User: A tryptophan, second to last in the chain, forms part of the site on this target, a eukaryotic yippee-like protein. The binder is a nanobody, numbered sequentially along its chain.

Target: MAPRGGTAQAEQHARTFRSYLPMGVRTYSCIHCRAHLADHHQLISKSFQGSQGRAYLFNSVVNVGCGPAEERVLLTGLHAVADIYCESCKTTLGWKYEHAFETSQKYKEGKYIIEVAHMVKENCWE

Starting binder: QVQLVESGGGLVQVGGSLRLSCVVSGSNFEDASAGWYRQAPGKRREMVADIGIYGETKYAGSVKGRFTISRDNAKKTSYLQMNNVKPEDTGVYYCRLIAPNLYWGQGTQVTVSS

The two are predicted to dock like this:
């Protein structure tokens, strides 16, 4: 069930996902369903890696659901992470850092990784 | 192997100006946000300014309108232009990079005197 939303054409007066980012802001969106995921201002680093290649670290995201947190050994050490998925279409996106066991990595806690393969750029990009 | 080297600190009179530089080596500087933090004696290190990968800036309220952060990706350098400095701007200024580890420079002292 798509909620009614702002930029819709005729049939698109209905909302297709829970939250919309402001119009005119560079946006990362779900590659599958185009739900907004993050304002570009939330991008912290492009230097991360996931199983499908390059991944981006975001300070905050929208329209994202989390699975249960599980401990994993990542490139930067042991972390408790929760897989994340697009809340609209359920495609896998990446993970959320719930806990970092190394002090040098604690800046990641509460922040989100989305793999580039799951995103497209929308609005005002050059 | 990632290194961050600050320069440009020193003594500056109240109301004066100073420009700090942070040269980054051993990383893809252009792929990370960059920041400047400061620590006054007896206080916690605090954010002064951040600049995003696409040039978006954020400032602490206490420096907004007086300080300007910028970046030059070709030179792998971030800059902090400090104008109209005040005594409370005194402290050690650190540049910061996230790529993917959190990296800090050694710090450069800024002392504001009347």
């Amino acid at each position: 069930m798509a909620p009614r939303g702002g930029t819709a054409q005729a049939e698109q007066h209905a909302r297709t996902f829970r939250s919309y980012l402001p119009m005119g802001v560079r946006t990362y969106s779900c590659i599958h369903c185009r739900a907004h995921l993050a304002d570009h201002h939330q991008l912290i680093s492009k230097s991360f890696q996931g199983s499908q290649g390059r991944a981006y670290l975001f300070n905050s995201v929208v329209n994202v659901g989390c699975g249960p947190a599980e401990e994993r050994v990542l490139l930067t050490g042991l972390h408790a992470v929760a897989d994340i998925y697009c809340e609209s279409c359920k495609t896998t996106l990446g993970w959320k850092y719930e806990h970092a066991f190394e002090t040098s990595q604690k800046y990641k806690e509460g922040k989100y990784i989305i793999e580039v393969a799951h995103m497209v750029k929308e609005n005002c990009w050059e | 192997q990632v290194q961050l080297v600050e320069s440009g600190g020193g003594l500056v009179q109240v109301g004066g100006s100073l420009r700090l530089s942070c040269v980054v080596s051993g990383s893809n500087f252009e792929d990370a946000s960059a920041g400047w933090y400061r620590q006054a004696p007896g206080k916690r290190r605090e954010m002064v300014a951040d600049i995003g990968i696409y040039g978006e800036t954020k400032y602490a309220g206490s420096v907004k309108g007086r300080f300007t952060i910028s970046r030059d990706n070709a030179k792998k350098t971030s800059y902090l232009q400090m104008n109209n400095v005040k005594p409370e701007d005194t402290g050690v200024y650190y540049c910061r990079l996230i790529a993917p580890n959190l990296y800090w420079g050694q710090g450069t002292q800024v002392t504001v005197s009347s």

Where do they meet?

Advisor: The binder's CDR1 lies along the target's loop from Leu43 to Phe48, CDR2 reaches the target's His40, His41 and that tryptophan, Trp125, and CDR3 meets the target helix bearing Tyr107. Structures and binding changes alike come from computation, not measurement. Each round is compared with the current lead, initially the starting binder.

User: Take tyrosine in place of Asp31 and valine in place of Ile98. Asp31 shares a backbone hydrogen bond with the target's Lys46 and a salt bridge with Arg54; Ile98 rests against the target's Ile44 and Tyr107. Does the binder stick better?

Advisor: No, predicted binding is worse, and the lead stands. No reliable complex emerges, so either the lost charge or the shorter hydrophobic side chain could be responsible.

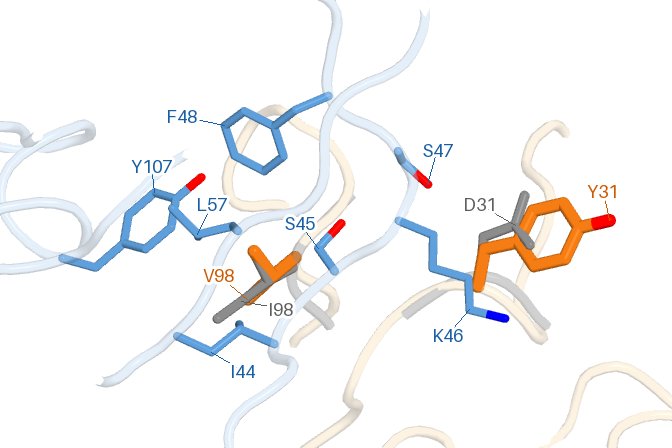
Tyrosine in place of Asp31 and valine in place of Ile98 near Ile44, Lys46 and Tyr107, with old side chains gray, new ones orange and target residues blue. These views use one predicted model apiece and draw its polar contacts as dashes; some don't hold up in repeat predictions, and the text doesn't count them.

User: In CDR2, Ile53 touches the target's Leu43, Ser45 and Lys46, and Glu56 touches His41. With valine in place of Ile53 and aspartate in place of Glu56, is binding weaker or stronger?

Advisor: Stronger, the model predicts, and both edits enter the current lead. Val53 keeps only Leu43, while Asp56 still meets His41. The contacts don't explain the gain, and neither edit can be credited alone.

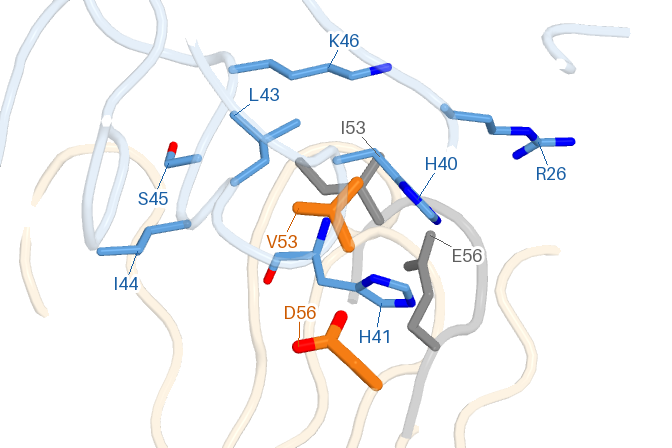
Valine in place of Ile53 and aspartate in place of Glu56, near His41 and Leu43.

User: Ser33 hydrogen bonds to the backbone of the target's Ile44 through both its backbone and its hydroxyl. Does histidine in place of Ser33 favour binding?

Advisor: It strongly disfavours predicted binding and is dropped. The model cannot place this variant with confidence. A ring probably has no room where a small hydroxyl tucks against the target's main chain.

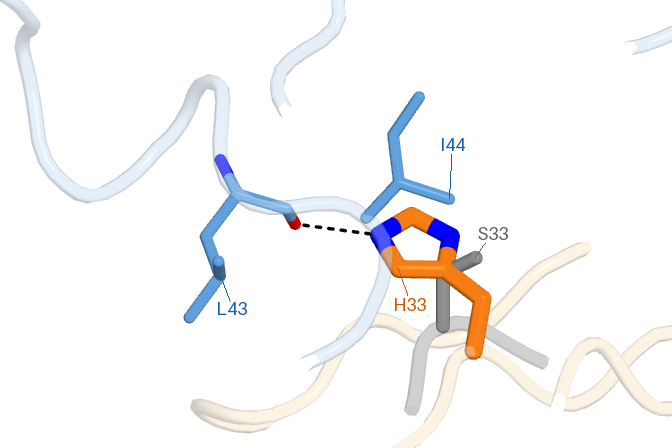
Histidine in place of Ser33, beside Leu43 and Ile44.

User: Tyr54 hydrogen bonds to the target's Tyr28 and Lys46 and nestles against His40, Leu43 and Trp125; Asp56 touches His41. Do leucine in place of Tyr54 and serine in place of Asp56 improve binding?

Advisor: No, predicted binding is far worse, so neither stays. The binding arrangement is uncertain. Losing the tyrosine's ring and hydroxyl is a plausible cause, though the serine may contribute.

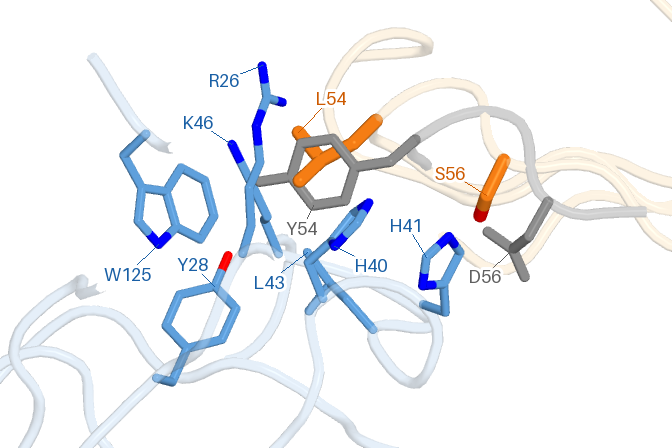
Leucine in place of Tyr54 and serine in place of Asp56, near Tyr28, His41 and Trp125.

User: Asn101 in CDR3 only grazes the target's Thr76, Gln105 and Tyr107. Would aspartate in place of Asn101 bind weaker or stronger?

Advisor: Probably neither; the predictions are roughly equal, and asparagine stays. Aspartate brushes the same residues, apparently too lightly for its charge to matter.

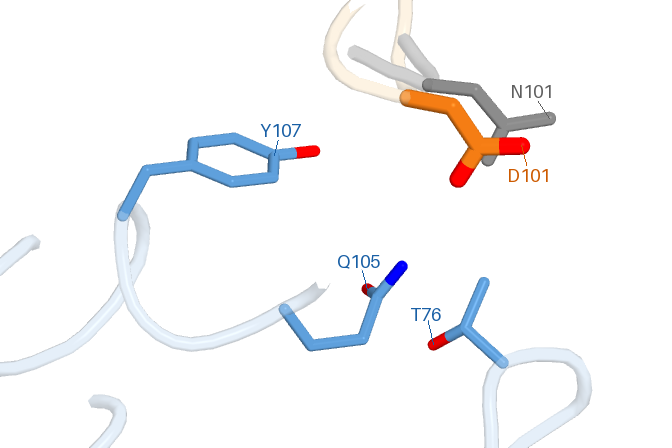
Aspartate in place of Asn101, near Thr76, Gln105 and Tyr107.

User: Ala32 in CDR1 has just glancing contact with the target's Ile44 and Ser45. Does methionine in place of Ala32 favour binding or disfavour it?

Advisor: It greatly favours predicted binding and joins the current lead. Methionine itself adds only a light touch on the target's Ser47. Elsewhere, Ser33 settles against the target's Ile44, and the backbones of Ala99 and Pro100 gain hydrogen bonds to the target's Tyr107 and Gln105, respectively. The longer side chain may help indirectly, by positioning the binder's loops.

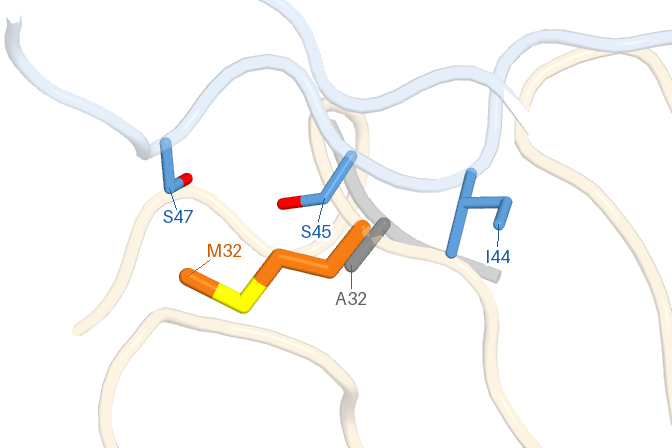
Methionine in place of Ala32, near Ile44, Ser45 and Ser47.

User: Tyr54 still bonds to the target's Tyr28 and Lys46 and lies against His40, Leu43 and Trp125. Does valine in place of Tyr54 make the binder stick better?

Advisor: No, computed binding is much worse, and tyrosine stays. No trustworthy complex results. Valine presumably cannot span those neighbours, and it has no hydroxyl to offer.

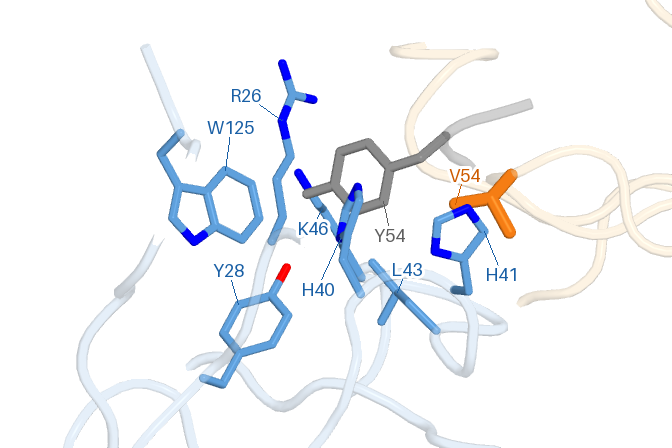
Valine in place of Tyr54, near Tyr28, His40, Leu43 and Trp125.

User: Leu102 in CDR3 leans on the target's Tyr107. Would tryptophan in place of Leu102 bind weaker or stronger?

Advisor: Much weaker, by prediction, so it is set aside. Tryptophan touches the target's Ser104 as well as Tyr107, and Met32 presses on Ser47. But the binder loses Tyr54's bond to Lys46, Asp56's contact with His41 and Pro100's bond to Gln105. The large ring seems to shift the whole interface.

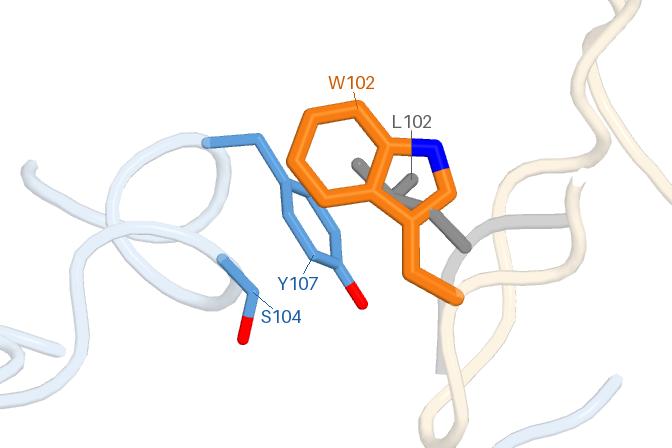
Tryptophan in place of Leu102, beside Ser104 and Tyr107.

User: Val53 contacts the target's Leu43, and Ile98 contacts Ile44 and Tyr107. Do asparagine in place of Val53 and serine in place of Ile98 favour binding?

Advisor: They heavily disfavour it in the model, and both are discarded. The variant has no dependable placement. Polar side chains probably suit these hydrophobic partners poorly, though the two effects cannot be separated.

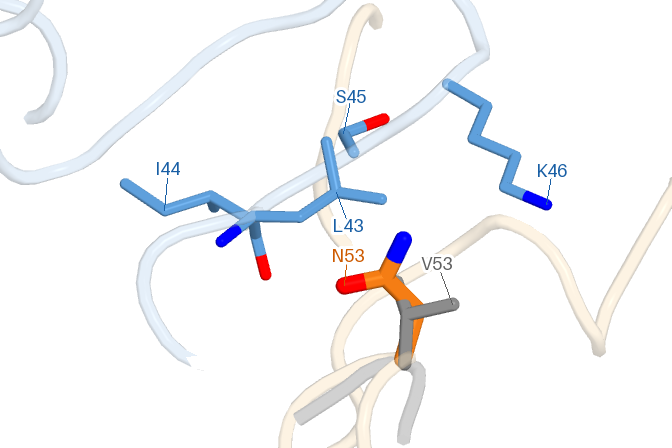
Asparagine in place of Val53, laid onto the earlier design's pose, near Leu43 and Ile44.

User: Does glutamate in place of Tyr54, the ring lying among the target's Tyr28, His40, Leu43, Lys46 and Trp125, improve binding?

Advisor: No, binding is expected to be far worse, and the lead is unchanged. Glutamate forms a salt bridge with the target's Arg26 and hydrogen bonds to His40, but gives up the other partners, while Val53 loses Leu43. An ion pair apparently cannot replace the ring's broad fit.

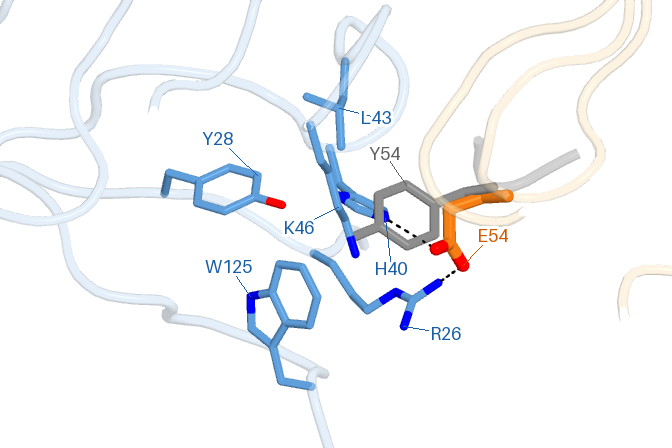
Glutamate in place of Tyr54, near Arg26, His40 and Trp125.

User: Pro100 sits against the target's Ser47 and Phe48, with its backbone bonded to Gln105 and Tyr107. Is aspartate in place of Pro100 weaker or stronger?

Advisor: Stronger, the prediction says, and it is carried into the current lead. Asp100 keeps the target's Phe48, and its backbone bonds to Tyr107 and Lys108. Neighbouring Asn101 gains hydrogen bonds to the target's Gln105 and Tyr107. Removing proline's ring may free the loop to settle against the helix.

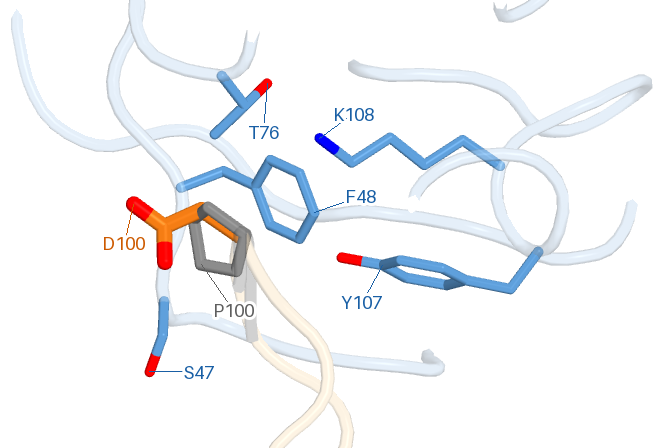
Aspartate in place of Pro100, near Phe48, Tyr107 and Lys108.

User: Asn101 now bonds to the target's Gln105 and, through its backbone, Tyr107. In this setting, does aspartate in place of Asn101 favour binding or disfavour it?

Advisor: Neither, the model suggests, so asparagine remains. Both bonds persist, probably because the two side chains are so alike in shape and both accept hydrogen bonds.

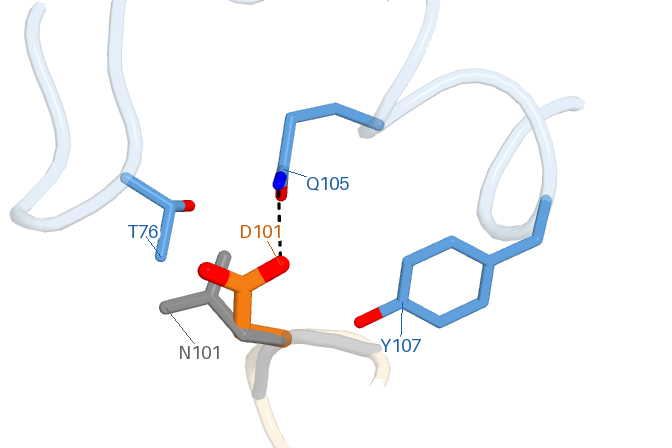
Aspartate in place of Asn101, beside Gln105 and Tyr107.

User: Asp31 still holds the target's Lys46 and pairs with Arg54. Does tryptophan in place of Asp31 make the binder stick better?

Advisor: No, predicted binding falls sharply, and the edit is dropped. The model finds no convincing fit. A bulky ring may crowd this polar spot, besides removing the salt bridge.

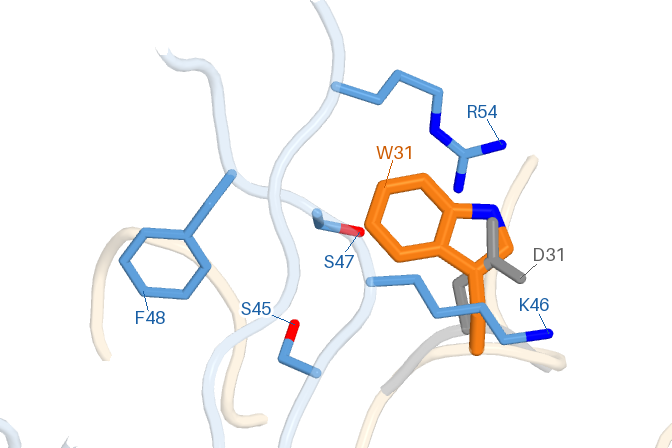
Tryptophan in place of Asp31, laid onto the earlier design's pose, near Lys46 and Arg54.

User: Consider glutamine in place of Asp31, which meets the target's Lys46 and Arg54, with serine in place of Asp100, which meets Phe48, Tyr107 and Lys108. Weaker or stronger?

Advisor: Roughly equal in the prediction, so the lead stands. Gln31 loses the salt bridge but keeps the target's Lys46 and bonds to Ser47. Ser100 retains the aspartate's contacts and adds a backbone bond to Ser47. Neither negative charge looks essential, although the edits could offset each other.

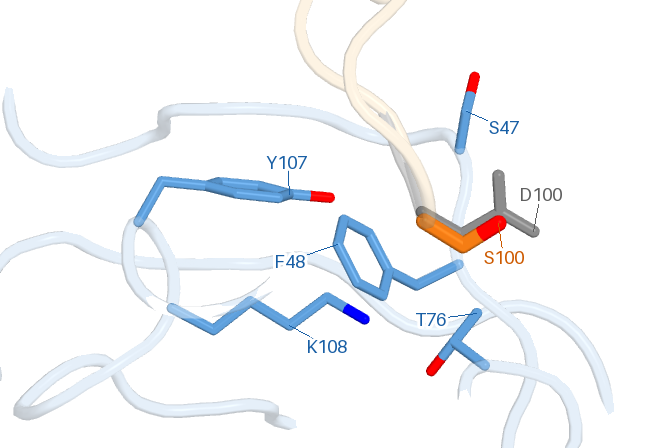
Serine in place of Asp100, near Ser47, Phe48, Tyr107 and Lys108.

User: Ile98 touches the target's Ile44 and Tyr107, and its backbone bonds to Ser45. Does leucine in place of Ile98 favour binding?

Advisor: It disfavours modelled binding, and isoleucine stays. Leucine keeps both packing partners but loses the bond to the target's Ser45. With size unchanged, branching shape seems to matter.

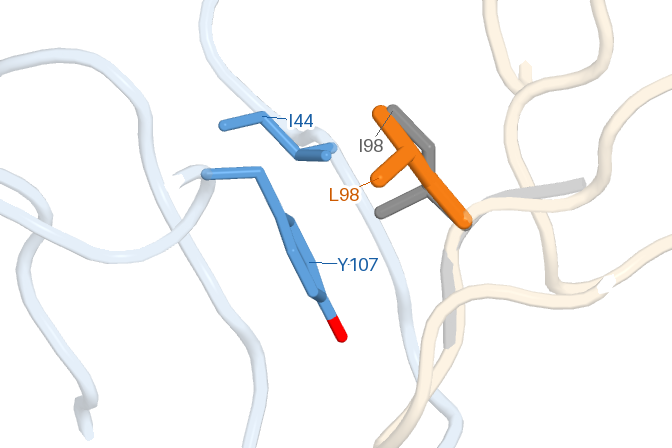
Leucine in place of Ile98, beside Ile44 and Tyr107.

User: Tyr54 currently meets the target's Tyr28, His40, Leu43 and Trp125, and Ile98 meets Ile44, Ser45 and Tyr107. Do valine in place of Tyr54 and phenylalanine in place of Ile98 improve binding?

Advisor: No, the computed result is far worse, and neither is kept. Val54 reaches only the target's His41, and Phe98 loses Ile44. Asp31 gains a salt bridge with the target's Lys46, but Asp56, Asp100 and Asn101 all shed contacts. Valine alone was already costly, so phenylalanine's share is unclear.

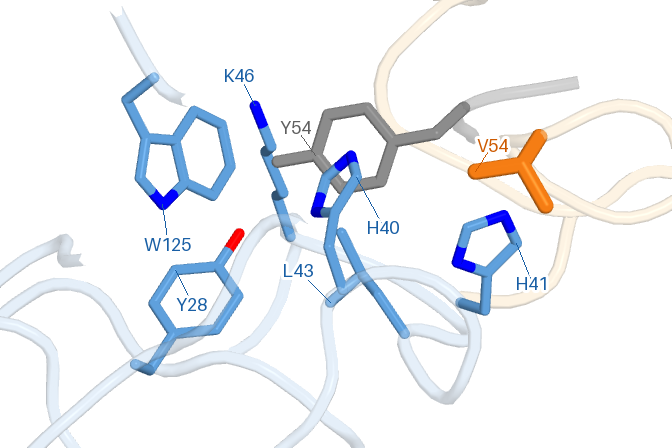
Valine in place of Tyr54, near Tyr28, His40, His41 and Trp125.

User: Asn101 bonds to the target's Gln105 and Tyr107, and Leu102 rests on Tyr107. With tryptophan in place of Asn101 and isoleucine in place of Leu102, is binding weaker or stronger?

Advisor: Weaker, most likely, on this prediction, so both are left out. Trp101 trades the target's Gln105 for contact with Thr76. Ile102 adds a backbone bond to Tyr107, and Asp100 forms a salt bridge with Lys108. The lost Gln105 bond may outweigh these gains, but neither edit is isolated.

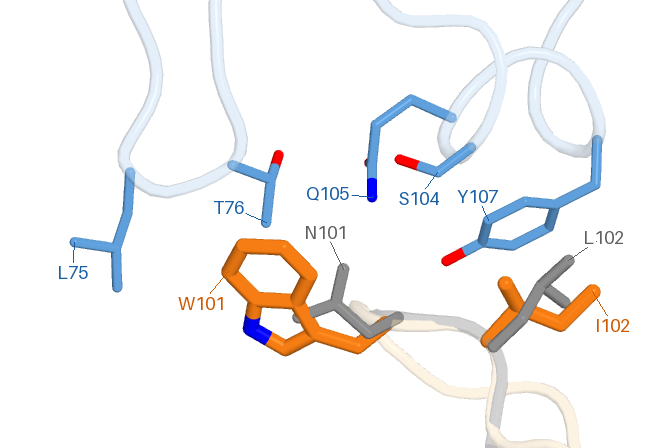
Tryptophan in place of Asn101 and isoleucine in place of Leu102, near Thr76, Gln105 and Tyr107.

User: Does glutamate in place of Asp31, the partner of the target's Lys46 and Arg54, favour binding or disfavour it?

Advisor: Neither, as modelled, and aspartate stays. Glutamate preserves both interactions and adds a hydrogen bond to the target's Ser47. The site seems to accommodate the extra length without rewarding it.

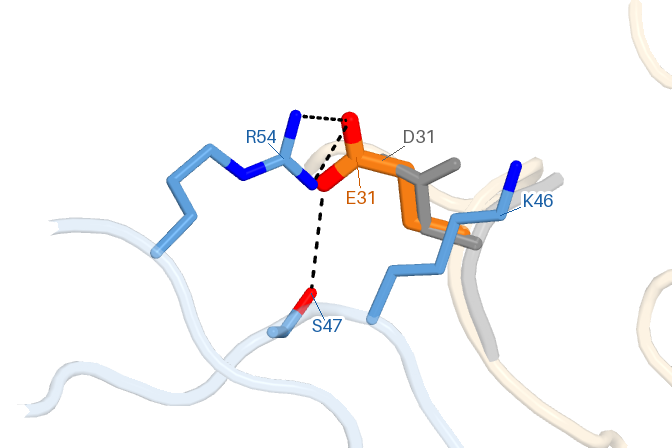
Glutamate in place of Asp31, near Lys46, Ser47 and Arg54.

User: Does histidine in place of Ile98, against the target's Ile44, Ser45 and Tyr107, make the binder stick better?

Advisor: No, predicted binding is far worse, and the lead holds. Histidine keeps those contacts and Asp100 pairs with the target's Lys108, but Asn101 loses its backbone bond to Tyr107. A flat, polar ring probably fits this hydrophobic spot less well than isoleucine.

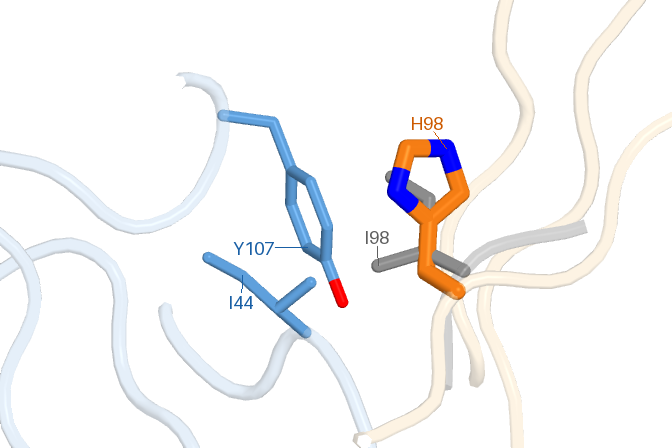
Histidine in place of Ile98, beside Ile44 and Tyr107.

User: Which design comes out best, and what does this target want?

Advisor: The best carries Met32, Val53, Asp56 and Asp100. Its interface is confidently modelled, and it is predicted to bind far better than the start.

Final binder: QVQLVESGGGLVQVGGSLRLSCVVSGSNFEDMSAGWYRQAPGKRREMVADIGVYGDTKYAGSVKGRFTISRDNAKKTSYLQMNNVKPEDTGVYYCRLIADNLYWGQGTQVTVSS

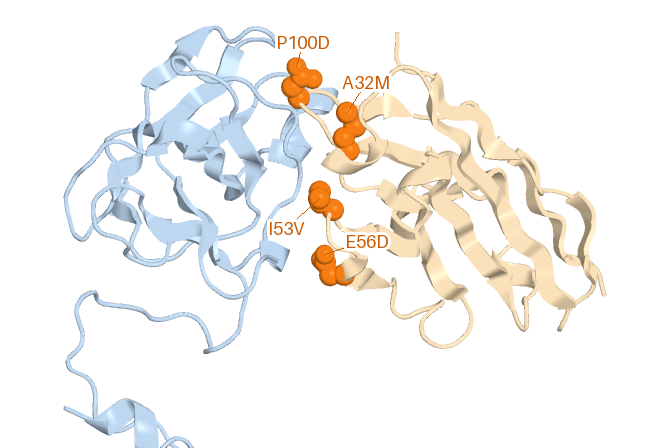
The whole final complex, target pale blue and binder pale orange, with side chains that differ from the start as orange spheres.

The predictions favour three anchors on the binder: a small serine at 33 bonding to the backbone of the target's Ile44, tyrosine at 54 spanning the target's Tyr28, His40, Leu43 and Trp125, and isoleucine at 98 against the target's Ile44 and Tyr107. Every variant that changes one of these fares worse.

Around them, the predictions favour methionine over alanine at 32, the pairing of Val53 with Asp56, and aspartate over proline at 100, where backbone bonds to the target helix seem more important than charge. Position 31 suits aspartate or glutamate, and possibly glutamine; 101 takes asparagine or aspartate; leucine serves at 102. They argue against bulky rings at 31, 33, 98 and 102, and against chasing a new contact at the expense of the existing fit.